# Reshaping a nanobody's interface with acylphosphatase

The starting design was a nanobody whose CDR2 lay between a helix and the neighboring strands of its target, an Oscillospiraceae acylphosphatase, with CDR3 alongside one strand.

Target: MPAASFLKDVYKIMRYRVKVTGMVQGVGFRYYVSQSAANLGLTGWVKNQWDASVSLEVQGSACKLEQFLKEVQYGNAFAQVDALDCKKIAEQPGESRFEIIR

Starting binder: QVQLVESGGGLVQTGGSLRLSCAASGRTSSIEAMGWFRQAPGKEREFVSSILLDIGFTFYANSVKGRFTISRDNAKNTVYLQMNSLKAEDTAVYYCAASKESLLQTPREEVYDYWGQGTQVTVSS

This is the structural model for those sequences.
């Protein structure tokens, strides 16, 4: 098949590390993030950090990642997301679920 | 090793629209994010908008949300800034910037590795 860039980008699996700052702990945010990821077929993990932020890694296709990050930025009814810091990182082969890490 | 060329600036009346373009050339495969900054006379350069090129996720400064839209055409190595409902305070030199890192948080000029020369946008009443 031709090496058309847009088709290649659609099927490519990518992974991001994301730091979410704001009023994001103690408000059901990790559960919200995990449900959003599962519904989109994404894998990775989410964890509260000692500095009151939430960290996550998320992996999947470009279009699902875009939708996921929009849902994270919007937040649930109780969270206030002030900022996202997203960094592309190496994918993890064989990852099959999205987990909440304590 | 990446060059950025802005175009589409000009003079426009309040309430009008402009579309800026930024074409990237050179080692564009190393670019993870692109964005727009602006600087009005006598003011500090400020963040306007950015986009993660691989996935299309976007960020906007609060002052432009709902009026400006950033987009990309990866096949053309180009990003656009559609500016609607322009106001006098939007008058500035607009700079395109690109980063080898996917860091979108708004005021962090230091994470952008490449910068264009700027294009003037002037909004008159």
């Amino acid at each position: 098949m031709p090496a058309a860039s847009f088709l290649k980008d659609v099927y490519k699996i990518m992974r991001y590390r994301v730091k979410v700052t704001g009023m994001v702990q103690g408000v059901g945010f990790r559960y919200y993030v995990s449900q959003s990821a599962a519904n989109l077929g994404l894998t990775g993990w989410v964890k509260n950090q000692w500095d009151a932020s939430v960290s996550l890694e998320v992996q999947g296709s470009a279009c699902k990642l875009e939708q996921f990050l929009k849902e994270v930025q919007y937040g649930n009814a109780f969270a206030q997301v002030d900022a996202l810091d997203c960094k592309k990182i190496a994918e993890q082969p064989g990852e099959s679920r999205f987990e909440i890490i304590r | 090793q990446v060059q950025l060329v802005e175009s589409g600036g000009g003079l426009v009346q309040t309430g009008g629209s402009l579309r800026l373009s930024c074409a990237a050339s050179g080692r564009t495969s190393s670019i993870e994010a692109m964005g727009w900054f602006r600087q009005a006379p006598g003011k500090e350069r400020e963040f306007v908008s950015s986009i993660l090129l691989d996935i299309g996720f976007t960020f906007y400064a609060n002052s432009v949300k709902g009026r400006f839209t950033i987009s990309r055409d990866n096949a053309k190595n180009t990003v656009y800034l559609q500016m609607n409902s322009l106001k006098a305070e939007d008058t500035a030199v607009y700079y395109c910037a690109a980063s080898k890192e996917s860091l979108l948080q708004t005021p962090r000029e230091e994470v952008y590795d490449y910068w264009g020369q700027g294009t003037q946008v002037t909004v008159s009443s």

All structures and outcomes here were predicted, not measured, and real binding may differ. Numbering is sequential along each chain, not an antibody scheme.

In CDR2, Ile55 nestled among target Met14, Tyr16, Ala62 and Leu65, Phe57 covered target Leu69, Lys70, Gln73 and Leu84, and Asp54 formed a salt bridge with target Lys88. CDR3 met target Ala83, Leu84 and Lys87.

## 1. F57Q and T58N

Binder Phe57 covered the patch around target Leu69, and Thr58 grazed target Gln73. With both swaps, engagement was predicted to be impaired. Gln57 hydrogen-bonded to target Gln73 but left Leu84, suggesting that a polar bond was poor compensation for the ring's packing.

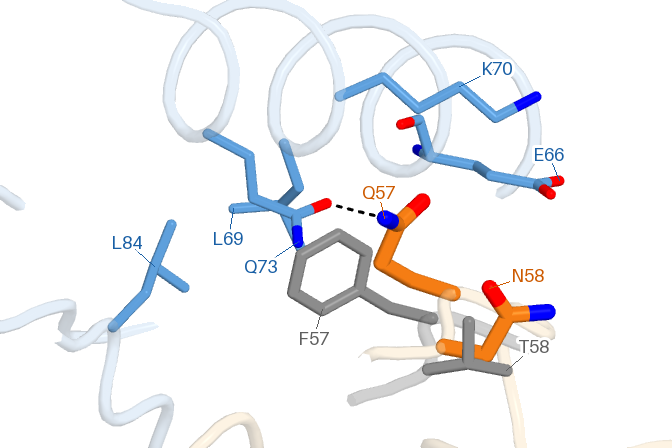
F57Q and T58N near target Leu69 and Gln73, with old side chains gray, new ones orange and target residues blue. Here and below, any dashes link polar atoms that lie close in one sampled model; the text follows the consensus of the predictions, so the two can differ.

## 2. E32W and D54E

Binder Glu32, in CDR1, brushed target Lys88, Asp54's salt-bridge partner. Calculations indicated that these swaps disfavored complex formation. Trp32 leaned on that lysine, and Glu54 paired with both it and target Lys12. However, binder Ile55 lost target Leu65 and binder Ser102 lost target Lys87, perhaps outweighing the gains.

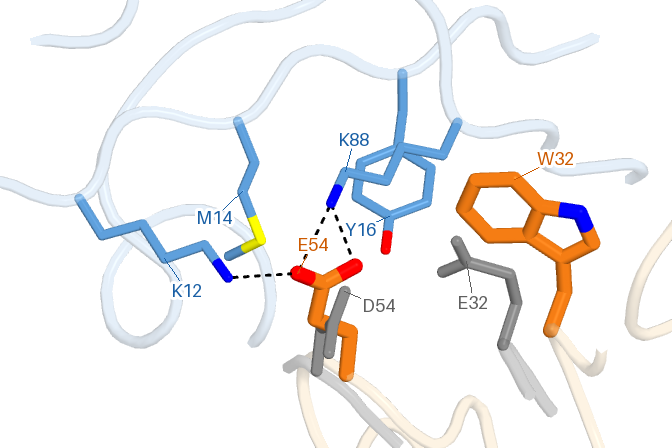
E32W and D54E near target Lys12, Met14 and Lys88.

## 3. G56F and S102F

Binder Gly56 skimmed target Glu66, and Ser102 rested on target Lys87. Compared with the running best, this design was predicted to reduce affinity. Phe102 reached target Lys87 and Lys88, but Phe56 gained nothing and Ile55 lost target Leu65. The added bulk may have unsettled CDR2.

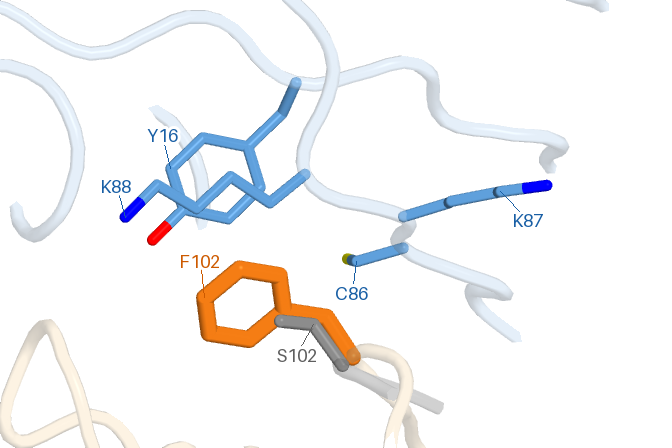
S102F near target Lys87 and Lys88.

## 4. F57Y and S102D

Binder Phe57 lay against the target helix, and Ser102 against target Lys87. All told, the variant bound more weakly in the model. Tyr57 hydrogen-bonded to the backbone of target Leu69 but left Gln73. Asp102 met target Lys87 without a salt bridge, so the added polarity may have gone unrewarded.

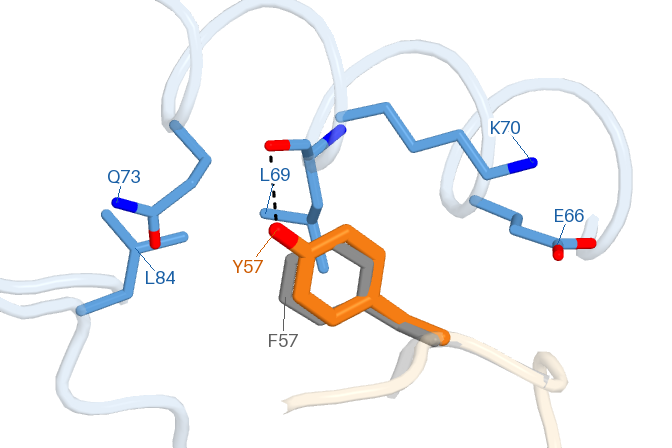
F57Y near target Leu69, Lys70 and Leu84.

## 5. D54Y and F57L

Binder Asp54 touched target Met14 and Lys88, while Phe57 spanned from the helix to target Leu84. With these swaps, engagement was expected to suffer. Tyr54 contacted target Lys8 and Met14 but forfeited the salt bridge, and Leu57 fell short of target Leu84. Either loss could have been responsible.

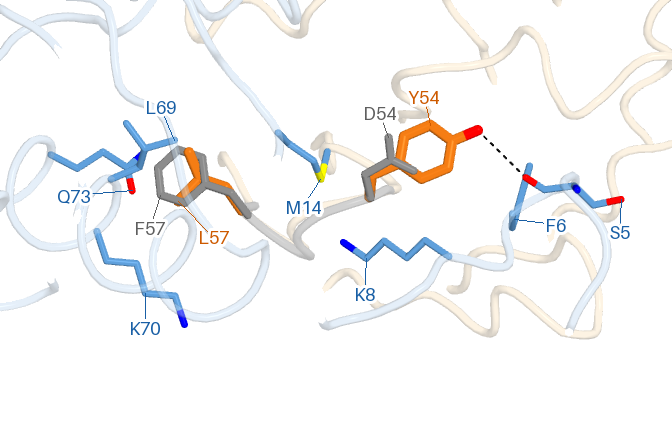
D54Y and F57L near target Lys8, Met14 and Leu69.

## 6. G56V and T58V

Binder Gly56 and Thr58 only grazed target Glu66 and Gln73, respectively. The valines were calculated to disfavor the complex. Neither added a contact, while Ile55 lost target Leu65 and Phe57 lost target Gln73. Branched side chains may have distorted the loop.

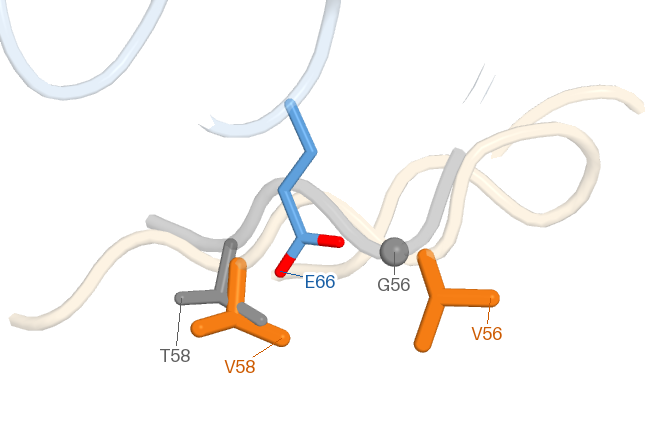
G56V and T58V with target Glu66.

## 7. L103T and L104S

Binder Leu103 skimmed target Asp85, Cys86 and Lys87, and Leu104 had no consistent partner. Against the running best, still the starting design, the pair was predicted to enhance affinity. Thr103 made a main-chain hydrogen bond with the backbone of target Cys86, and Ser104 hydrogen-bonded to target Asp85. Smaller, polar residues probably let CDR3 settle against the strand. Both swaps were carried forward.

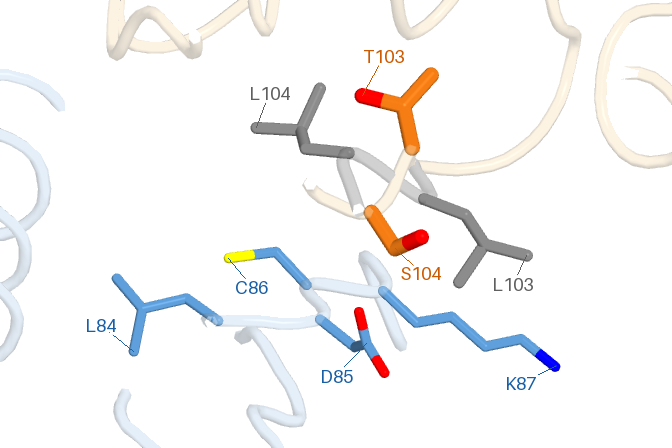
L103T and L104S near target Asp85 and Cys86.

## 8. L52I and F59M

Binder Leu52 touched target Cys86, and Phe59 now touched target Leu84 and Cys86. Overall, this variant was modelled to bind more strongly. Ile52 added target Tyr16, whereas Met59 only brushed target Gln73 and Leu84. Isoleucine's shape may have fitted better, though neither swap was tested alone. This became the running best.

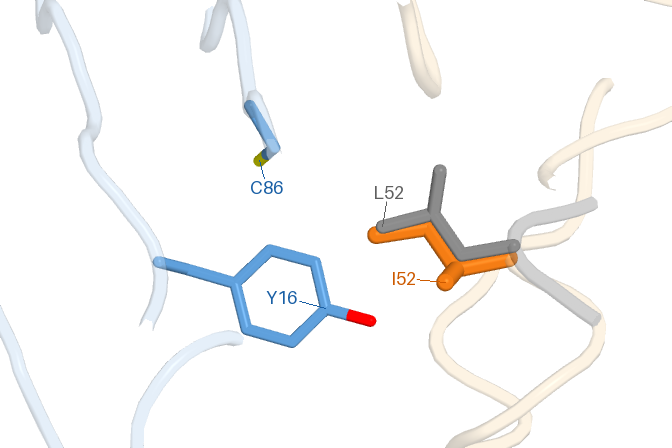
L52I near target Tyr16 and Cys86.

## 9. F57Y and S102G

Binder Phe57 held its helical patch, while Ser102 hardly reached target Lys87. With these swaps, predicted engagement was impaired. Tyr57 hydrogen-bonded to target Gln73 but left Leu84, and Gly102 bonded backbone to backbone with target Cys86. The binder shifted, and its Ala24, Thr28 and Met34 lost target Phe6. The lost packing plausibly outweighed the new bonds.

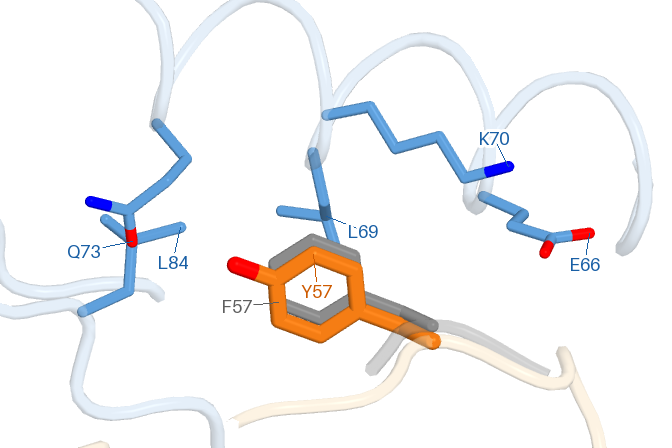
F57Y near target Leu69, Gln73 and Leu84.

## 10. L53V and T58N

Binder Leu53 rested on target Phe6, and Thr58 grazed target Gln73. Calculations indicated a less favorable complex. Asn58 added nothing, and Val53 lost target Phe6, as did binder Ala24, Thr28 and Met34. Shortening the leucine may have loosened that cluster.

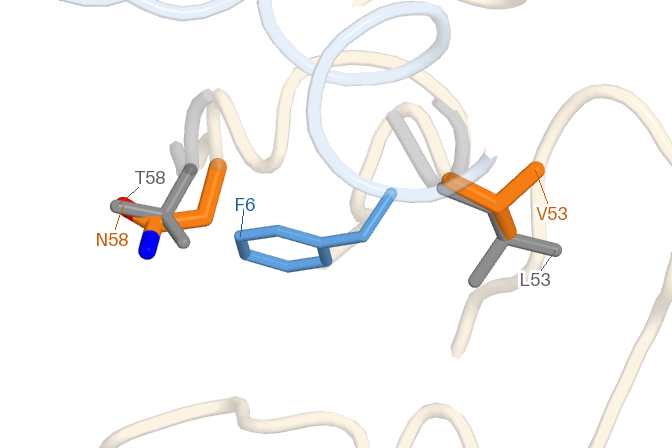
L53V and T58N with target Phe6.

## 11. E101S and S102M

Binder Glu101 by now had no steady partner, and Ser102 only brushed target Lys87. Relative to the running best, these swaps were predicted to raise affinity. Ser101 formed a backbone hydrogen bond with target Lys88, and Met102 lay against target Lys87, presumably along its aliphatic stem. The hydrogen bonds of binder Thr103 and Ser104, which had lapsed, returned. Better strand pairing apparently outweighed losing binder Asn74's contact with target Leu7 and binder Arg108's salt bridge to target Asp85. Both swaps were kept.

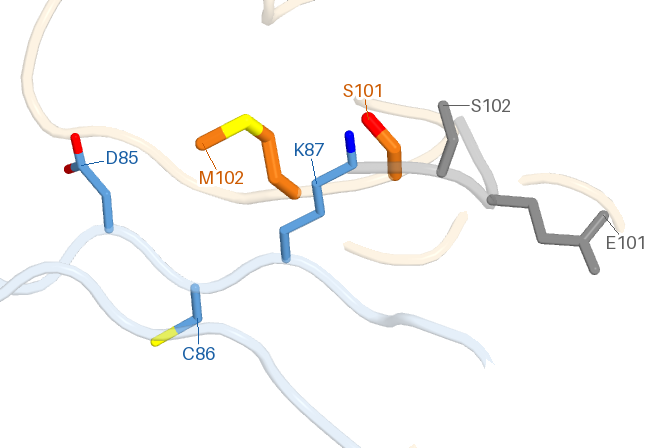
E101S and S102M near target Cys86 and Lys87, with the old binder laid onto the new pose.

## 12. E32L and T103R

Binder Glu32 now formed a salt bridge with target Lys88, and Thr103 held the backbone of target Cys86. All told, the variant was predicted to bind far more weakly. Leu32 found no partner. Arg103 paired with target Asp85, but the backbone bonds from binder positions 101 and 103 vanished. The new salt bridge apparently could not replace both the old one and the strand pairing.

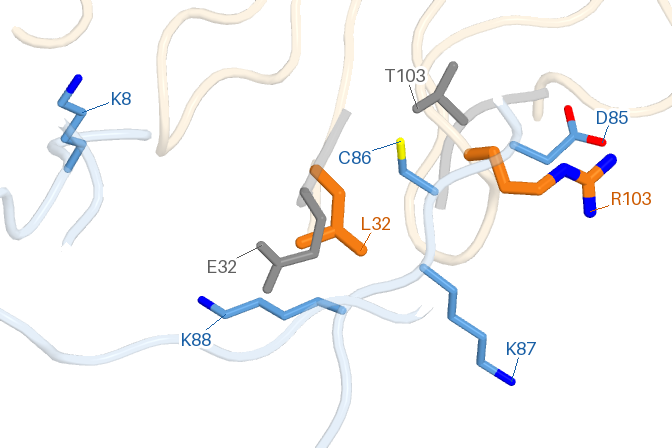
E32L and T103R near target Asp85, Cys86 and Lys88.

## 13. I52L and M59F

Binder Ile52 touched target Tyr16 and Cys86, and Met59 touched target Leu84. With the original residues restored, engagement was expected to weaken. Leu52 kept both partners, so reaching target Tyr16 was not unique to isoleucine. Phe59 made only glancing contacts and Ser101 lost its bond to target Lys88, hinting that this pair influenced how CDR3 sat.

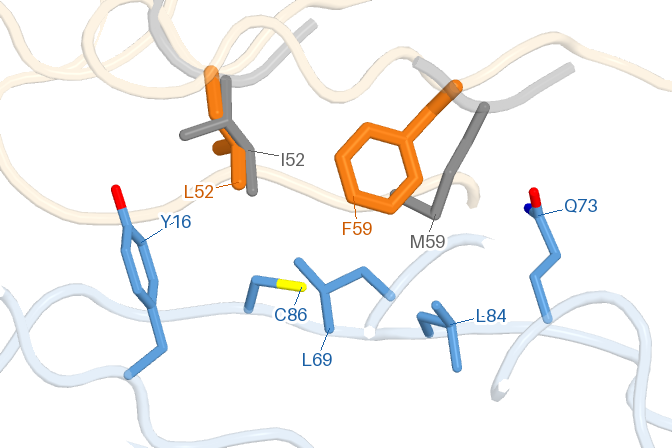
I52L and M59F near target Tyr16, Leu84 and Cys86.

## 14. D54E and T103R

Binder Asp54 engaged target Met14 and Lys88, and Thr103 engaged target Cys86. By calculation, the swaps disfavored complex formation. Glu54 kept its partners, but Ile55 lost target Leu65. Arg103 again paired with target Asp85, while binder positions 101, 103 and 104 lost their hydrogen bonds. As in design 12, arginine may have pushed CDR3 out of register.

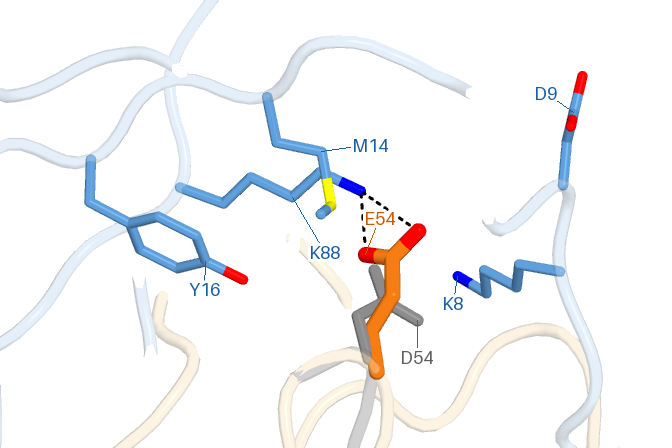
D54E near target Met14 and Lys88.

## 15. I52T and L53V

Binder Ile52 sat against target Tyr16 and Cys86, while Leu53 no longer had a stable contact. Compared with the running best, predicted affinity fell sharply. The binder could not be placed reliably, leaving no contacts to interpret. L53V had accompanied a smaller loss earlier, so polarity at position 52 was a plausible but unproven cause.

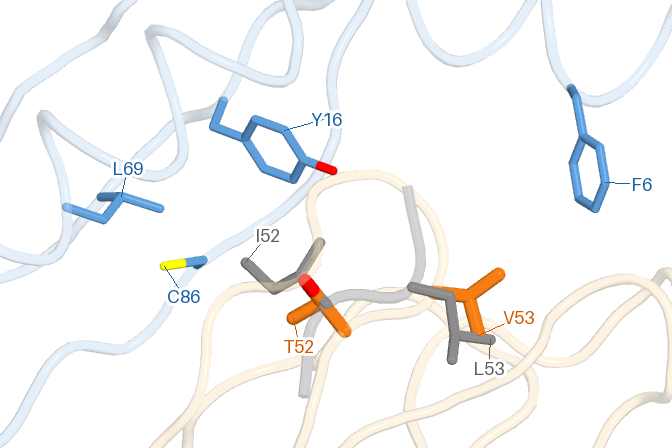
I52T and L53V with target Phe6, Tyr16 and Cys86.

## 16. T28L and F57Y

Binder Thr28, in CDR1, lacked a steady partner, and Phe57 covered the patch around target Leu69. Overall, the variant bound far more weakly in the model. Yet Leu28 reached target Ala4 and Phe6, and Tyr57 kept target Leu69, Lys70 and Leu84 while hydrogen-bonding to Gln73. The contacts did not explain this drop.

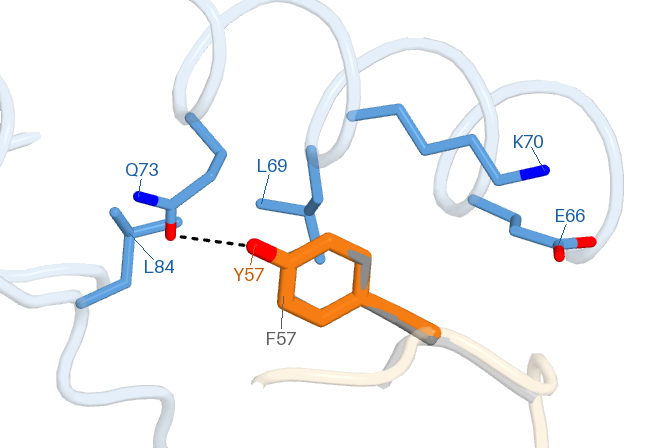
F57Y near target Leu69, Lys70 and Gln73.

## 17. F57T and S104T

Binder Phe57 bridged the target's helix and strand, and Ser104 hydrogen-bonded to target Asp85. With both threonines, engagement was predicted to be severely impaired. No trustworthy arrangement of the complex emerged. Losing the large ring seemed the likelier cause, though S104T could have contributed.

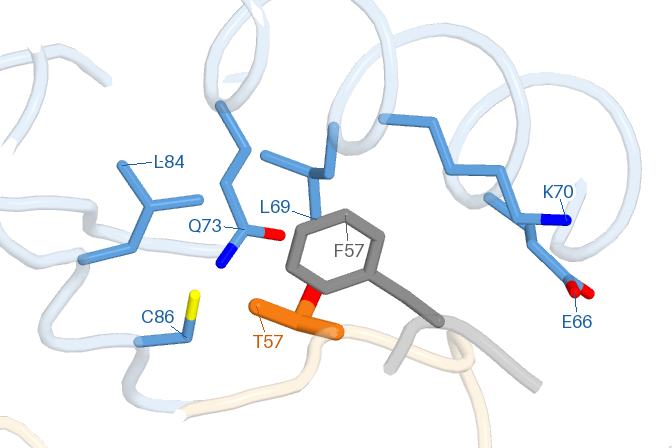
F57T with target Leu69, Gln73 and Leu84.

## What the target favored

Design 11 was the overall best, predicted to bind far better than the start. It carried L52I, F59M, E101S, S102M, L103T and L104S.

Final binder: QVQLVESGGGLVQTGGSLRLSCAASGRTSSIEAMGWFRQAPGKEREFVSSIILDIGFTMYANSVKGRFTISRDNAKNTVYLQMNSLKAEDTAVYYCAASKSMTSQTPREEVYDYWGQGTQVTVSS

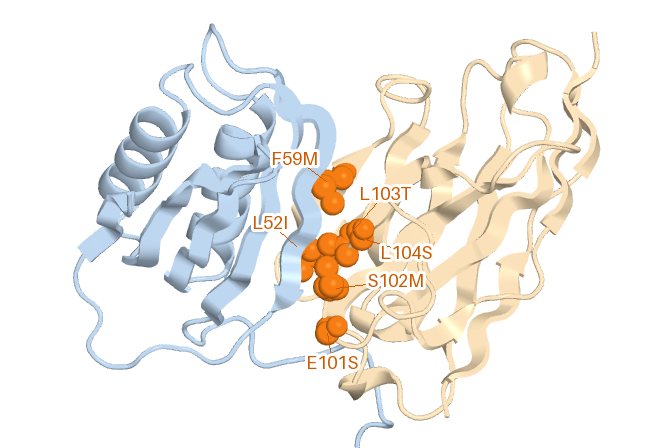
The final complex, with the target pale blue, the binder pale orange and side chains changed from the start as orange spheres.

The predictions favored a hydrophobic CDR2 face: Ile52 against target Tyr16 and Cys86, Ile55 reaching target Leu65, Phe57 spanning target Leu69 and Leu84, and Met59 beside target Leu84. Acidic binder residues at 32 and 54 complemented target Lys88.

Along the target strand from Asp85 to Lys88, they favored backbone pairing, with small polar residues at binder positions 101 and 103, Ser104 bonded to target Asp85, and Met102 against target Lys87.

They argued against replacing binder Phe57, even with tyrosine, and against bulk at 56, arginine at 103, threonine at 52 or changing Asp54. Because swaps always came in pairs, these individual preferences remain inferences. New side-chain contacts generally did not pay when CDR2 packing or strand pairing was lost.